Interviewer: What surface does this minibinder cover? The target is a DinB family protein from Bacillales: MDEKVIQLFDSLKTAVVNGLYGRMAHVSPDAAFEALDWKSVNEKPGGATHSIWEILHHLIYWQNYCLYLLDGGSPTSPEHAAESWICPEKPVNEKHWLDTIARFMSGLSSAEEASLIDLEGTILAKPQESRIEVLESLIGHNSYHLGQIVMLRQLLGAWPPPSGGNTW

The binder starts as: MSEEELREFLRRFKERVAKIPPVFENEEEAIYEGVMFLRMFLGDELDEDDLARFEELARRAMEDTPDYLEAQVEAAERVLEERLRR

This is the structural model for those sequences.
């Protein structure tokens, strides 16, 4: 394999991992959820269509969908967009909230692991798509919604977190 | 869906979910994950009555065991068996 091609794929792997963790342009997922009061996460300040709690489950839904594709599965796309927003009404306690964040973070780790393998390869269930395209879609979707979460925290009076919410 | 396909689905369900801790210490979150998994992998096969049946069976099974993953697998198996007999 041409040395330039090898270097390109090494750079793409780095870009995917940086994108998953916000290292390129925005707060990390950890900082976005840091020190948020679990009792407030189902509120919809300012007439928001979705709460932080709903957005977190929506993130988990599409992360799982992407991970199943990458793992060689054939997940069914939702017939209606509303299906990807279904979630429990609210956390029942702080542990429930923290465990749900941990599930999202665990999925990011799985996506990072998946990025180490065959980025130019195709998706078994969608042969016209590459693994890099699925991962880039996940990154873009995550970054979009993490921005919404930060804005919702500001409207709740819950920003910045103790770490300061710095992007670099 | 054949019995062979059902067994393969249940095998993949167990294998995939076991890789994503911490998953099943809360009944409502476990029900949520089970429903989303069924929609995601069998959405063309199951309707809303099937999903409501899954929730009923899973809640009942969870009353008898702290192993919520196993309760979900049992509930999913029962719903799929009932569907196959229709």
């Amino acid at each position: 394999m041409d040395e330039k091609v090898i270097q390109l794929f090494d750079s793409l792997k780095t870009a995917v991992v940086n994108g998953l963790y916000g290292r390129m342009a925005h707060v990390s997922p950890d900082a976005a959820f840091e020190a948020l009061d679990w009792k407030s996460v189902n509120e919809k300040p300012g007439g928001a269509t979705h709460s932080i709690w709903e957005i977190l489950h929506h993130l988990i839904y599409w992360q799982n969908y992407c991970l199943y594709l990458l793992d060689g599965g054939s997940p069914t796309s939702p017939e209606h967009a509303a299906e990807s927003w279904i979630c429990p009404e609210k956390p029942v306690n702080e542990k429930h909230w923290l465990d749900t964040i941990a599930r999202f973070m665990s999925g990011l780790s799985s996506a990072e692991e998946a990025s180490l393998i065959d980025l130019e390869g195709t998706i078994l269930a969608k042969p016209q798509e590459s693994r890099i395209e699925v991962l880039e879609s996940l990154i873009g979707h995550n970054s979009y919604h993490l921005g919404q979460i930060v804005m919702l925290r500001q409207l709740l009076g819950a920003w910045p977190p103790p770490s300061g919410g710095n992007t670099w | 869906m054949s019995e062979e396909e059902l067994r393969e689905f249940l095998r993949r369900f167990k294998e995939r979910v076991a890789k994503i801790p911490p998953v099943f210490e809360n009944e409502e979150e476990a029900i949520y994950e089970g429903v989303m998994f069924l929609r995601m992998f069998l959405g063309d096969e199951l309707d809303e009555d099937d999903l409501a049946r899954f929730e009923e069976l899973a809640r009942r099974a969870m009353e008898d065991t702290p192993d919520y993953l196993e309760a979900q697998v049992e509930a999913a198996e029962r719903v799929l068996e009932e569907r196959l007999r229709r």

Designer: It covers a largely helical patch, with aromatic target residues Y61, Y65 and Y68 in one part, polar H57, K95, H96 and R103 in another, and loops alongside. All structures and effects on binding here come from a computer model, and none is measured.

Interviewer: The first mutant of the binder is I20T/P22S/E29R. What do the original residues touch?

Designer: I20 rests on target R103, P22 on D99, and E29 hydrogen-bonds to H57 and H96. The mutant ranks far worse, with no reliable docking. Arginine may suit the histidines poorly, but three simultaneous edits leave the cause open.

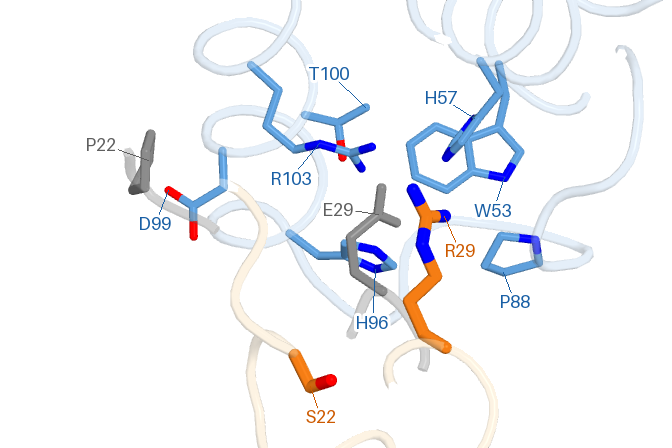
E29R and P22S near target H57, H96, D99 and R103, with old side chains gray, new ones orange and target residues blue. Dashes in these pictures mark polar contacts in a single prediction; the description keeps to bonds found in a majority of the models.

Interviewer: What about F37V/M40Y/F41H?

Designer: All three original residues lie against target Y68, and M40 also reaches Y61, N64 and Y65. Binding is predicted to weaken sharply, and the model cannot place the binder with confidence. Together, the edits probably disrupt a hydrophobic cluster.

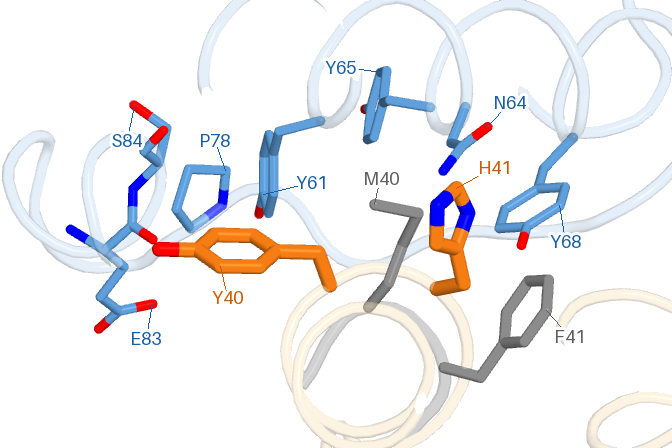
M40Y and F41H, laid onto the earlier pose, near target Y61, Y65 and Y68.

Interviewer: And E29K alone?

Designer: It replaces the glutamate bonded to target H57 and H96. This is predicted to be very damaging, leaving no dependable pose. Lysine cannot accept hydrogen bonds, and it presumably brings unwelcome positive charge near R103.

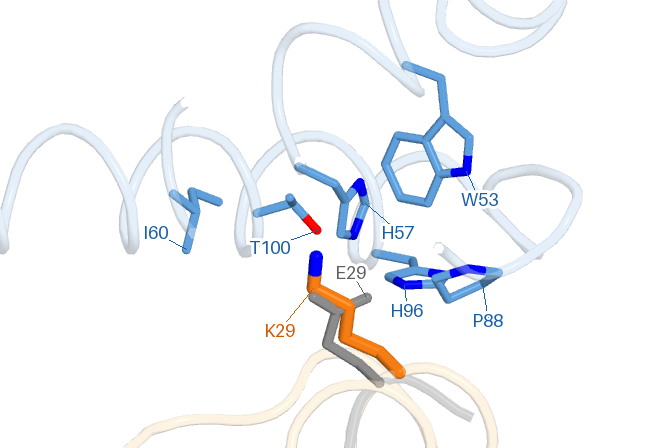
E29K, laid onto the earlier pose, near target H57 and H96.

Interviewer: How does E33Q/F41R fare?

Designer: E33 forms a salt bridge with target R103, and F41 leans on Y68. By the model, this mutant is far less likely to bind, and its placement is uncertain. Either the lost charge pair or the lost ring could be responsible.

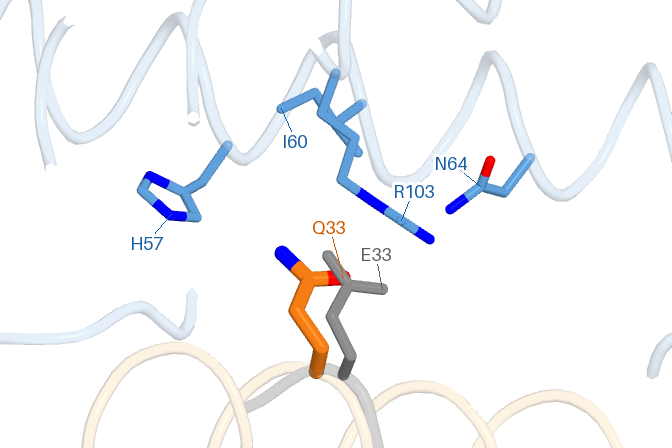
E33Q, laid onto the earlier pose, near target N64 and R103.

Interviewer: What happens with E25D/M36A?

Designer: E25 pairs with target K95 while sitting near the like-charged D99, and M36 touches Y61 and I86. The mutant ranks better and becomes the incumbent, the design later edits build on. D25 keeps both charge interactions, while A36 retains only Y61. Shorter side chains may let the surfaces settle together, though the contacts show no clear gain.

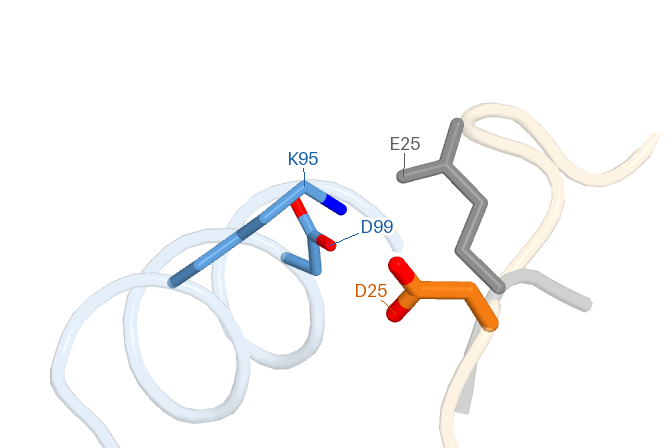
E25D beside target K95 and D99.

Interviewer: Next comes P21E/F24V/M40F.

Designer: P21 grazes target R103 and S106, F24 has no lasting contact, and M40 sits among the tyrosines. The mutant is predicted to bind better, so all three edits are kept. E21 hydrogen-bonds to N64 and Y68, V24 meets R103, and binder I20 now reaches N64, L67 and Y68. F40 keeps the tyrosines and the backbone bonds to T76, trading N64 for P75. A ring plausibly suits that aromatic pocket, but the credit cannot be divided.

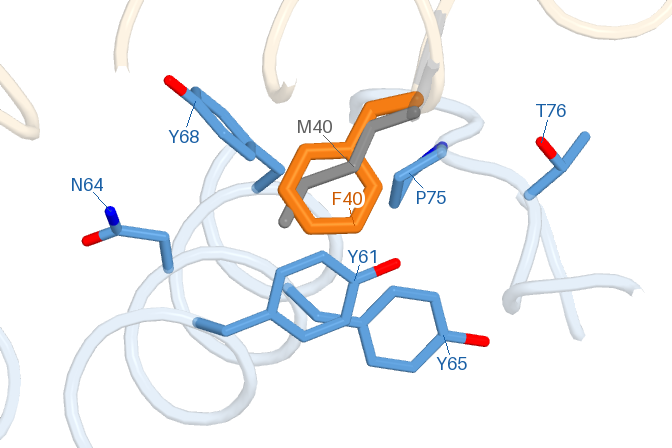
M40F among target Y61, Y65, Y68, P75 and T76.

Interviewer: What does F41Y do?

Designer: In the incumbent, F41 nestles against target Y68, S74 and P75. The edit is predicted to weaken binding greatly, and no trustworthy pose emerges. Only a hydroxyl is added, so the site may lack room or a partner for it.

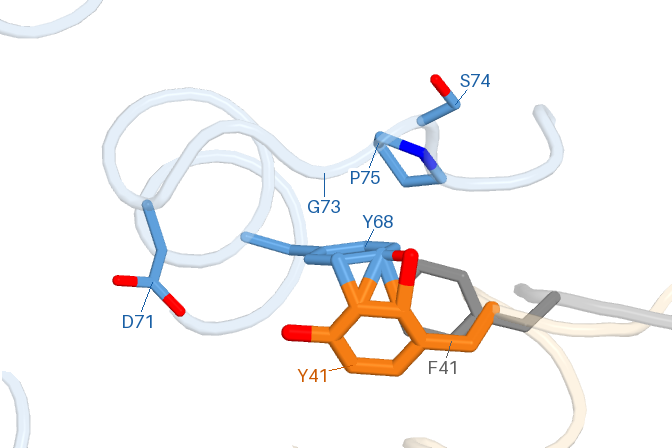
F41Y near target Y68, S74 and P75.

Interviewer: And E15R, in the binder's first helix?

Designer: E15 has no consistent contact with the target. The mutant ranks far worse, without a convincing docked position. The contacts do not explain this.

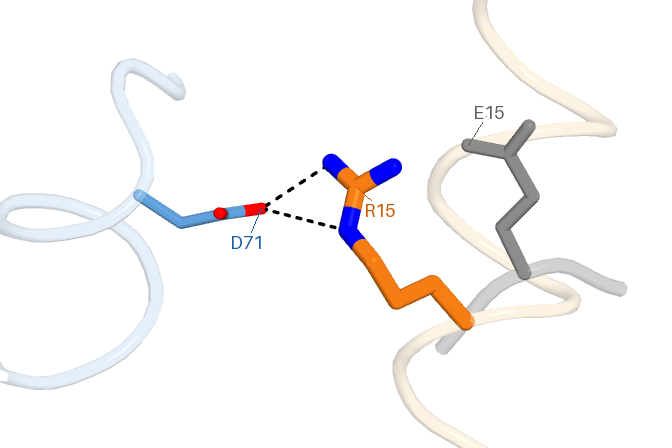
E15R with target D71.

Interviewer: Take Y32V/F41Y.

Designer: Y32 covers the target loop at I86, C87 and P88, while F41 touches Y68, S74 and P75. The pair is predicted to bind much worse. V32 loses P88, Y41 keeps only Y68, and binder I20 and E21 give up their hold on N64. Since F41Y alone fares badly, the valine's share is unclear.

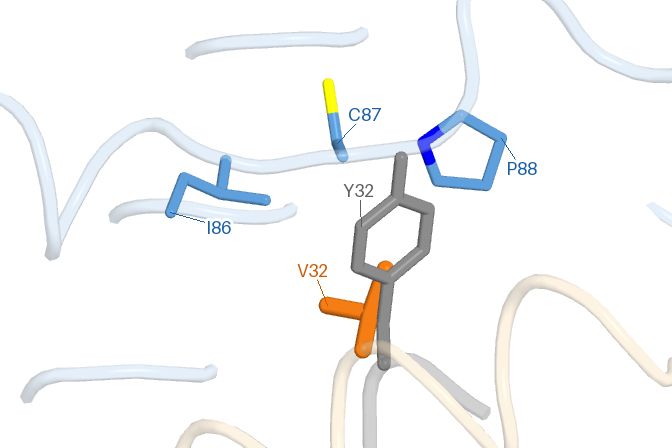
Y32V beside target I86, C87 and P88.

Interviewer: How about E21P/I31V/F41Y?

Designer: E21 bonds to target N64 and Y68, I31 makes no stable contact, and F41 sits as before. This ranks far below the incumbent, with no settled pose. Proline cannot make the glutamate's hydrogen bonds, but F41Y could account for the result by itself.

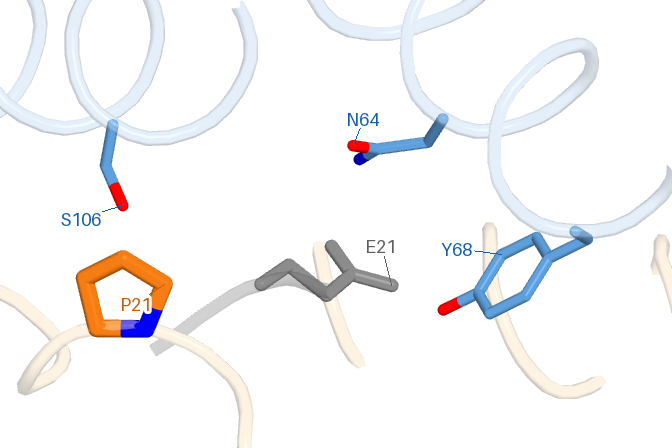
E21P, laid onto the earlier pose, near target N64, Y68 and S106.

Interviewer: What of E29R on its own?

Designer: Here E29 bonds to target H57 and H96, touches P88 and forms a salt bridge with R103. The model makes binding far less likely and finds no reliable arrangement. As with lysine, the inference is that positive charge is badly placed beside R103 and the histidines.

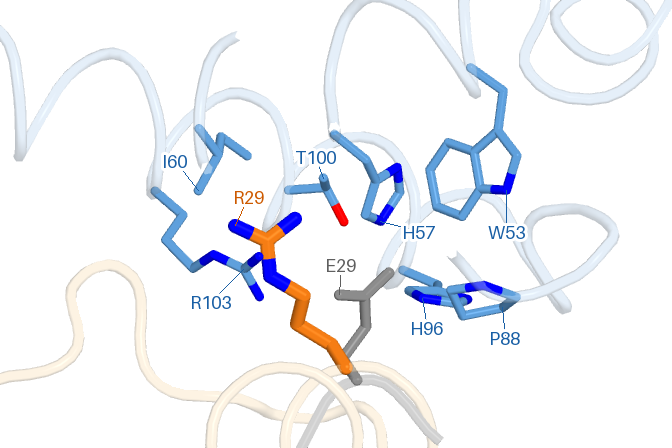
E29R, laid onto the earlier pose, near target H57, H96 and R103.

Interviewer: Now I20G.

Designer: I20, at the end of the first helix, lies against target N64, L67 and Y68. The edit is predicted to be highly advantageous and gives a new incumbent. The binder shifts, and the G20 backbone hydrogen-bonds to S106. Binder M1 reaches G73 and S74, and E5 reaches L124, although E21 loses its bonds to N64 and Y68. Removing the side chain may let the helix lie along more of the target.

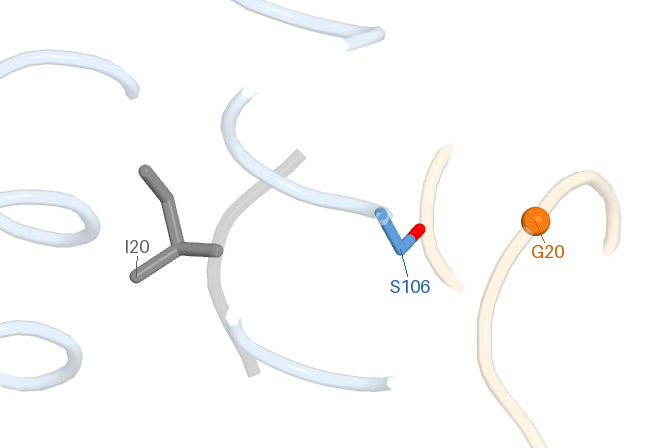
I20G near target S106, with the old binder laid onto the new pose.

Interviewer: What follows from E21T/P22K?

Designer: E21 now only brushes target R103 and S106, and P22 rests on A102 and R103. The mutant ranks much worse. Neither new residue holds a contact, and the pose moves, gaining some contacts elsewhere but losing those of binder M1 and E5. Proline's rigidity may have braced the loop, though its role is not isolated.

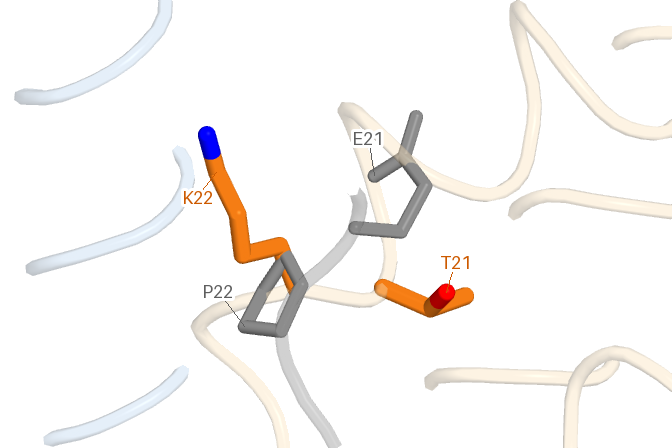
E21T and P22K, with the old binder laid onto the new pose and no target residue close enough to draw.

Interviewer: And Y32M/R39I?

Designer: Y32 spans target I86, C87 and P88, while R39 skims T76 and E83. Predicted binding is far weaker, and the docking is unresolved. Methionine may cover that loop less well than a flat ring, but R39I could also contribute.

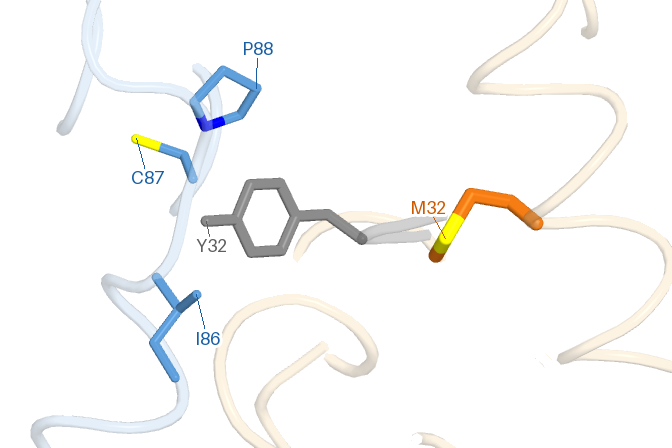
Y32M, laid onto the earlier pose, near target I86, C87 and P88.

Interviewer: How does the model treat V23Q?

Designer: V23 hydrogen-bonds to target K95 through its backbone. The edit is predicted to be severely damaging, and no credible pose remains. Glutamine could make the same bond, so the contacts offer no explanation; perhaps the loop's shape depends on valine.

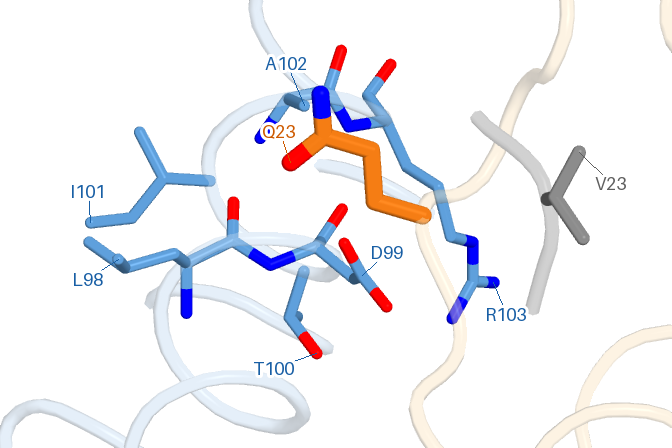
V23Q, laid onto the earlier pose, near target D99, A102 and R103.

Interviewer: Consider R12K/E29D/G43A.

Designer: R12 bonds to the backbone of target D71, E29 engages H57, H96 and R103, and G43 just reaches T76. The mutant is predicted to bind far worse. K12 loses D71, and the contacts of binder M1 and E5 disappear. D29 keeps the hydrogen bonds and salt bridge but no longer touches P88, while A43 presses on T76. The first helix may have loosened, though no single edit can be blamed.

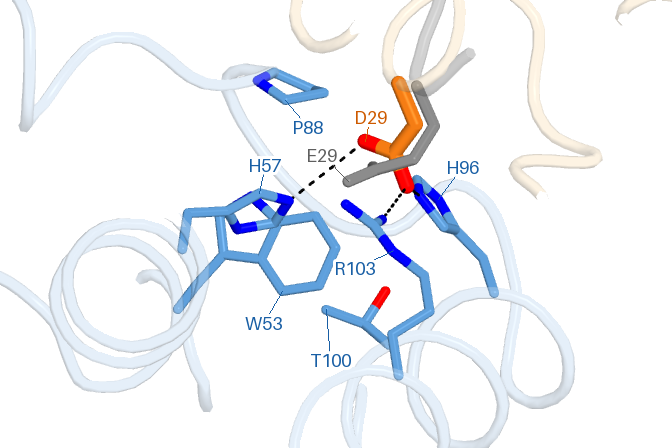
E29D near target H57, P88, H96 and R103.

Interviewer: Which design is best overall?

Designer: The one carrying I20G/P21E/F24V/E25D/M36A/M40F. It ranks far better than the start and has a confidently predicted interface: MSEEELREFLRRFKERVAKGEPVVDNEEEAIYEGVAFLRFFLGDELDEDDLARFEELARRAMEDTPDYLEAQVEAAERVLEERLRR

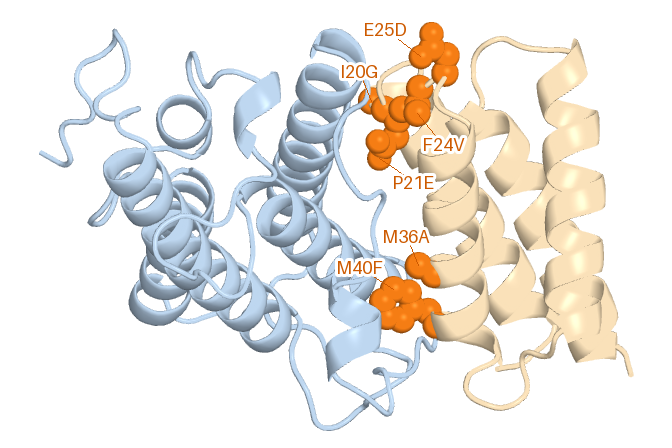
The final complex, with the target pale blue, the binder pale orange and side chains that differ from the start as orange spheres.

Interviewer: So what does this target want from a binder?

Designer: The predictions favor nonpolar rings at binder positions 37, 40 and 41 around target Y68, and Y32 over the I86 to P88 loop. They favor acidic side chains too: E29 at H57, H96 and R103, E33 at R103, and D25 at K95. Glycine at 20 appears to let the first helix settle, with R12 and R16 holding target D71. The binder's loop fares best with P22 and V23 retained.

The predictions argue most clearly against positive charge at 29, tyrosine at 41, glutamine at 23 and, for unclear reasons, arginine at 15. The preferences at 12, 22, 25, 32, 33, 37 and 40 are less certain, since those positions change only alongside others, and R16 is never varied.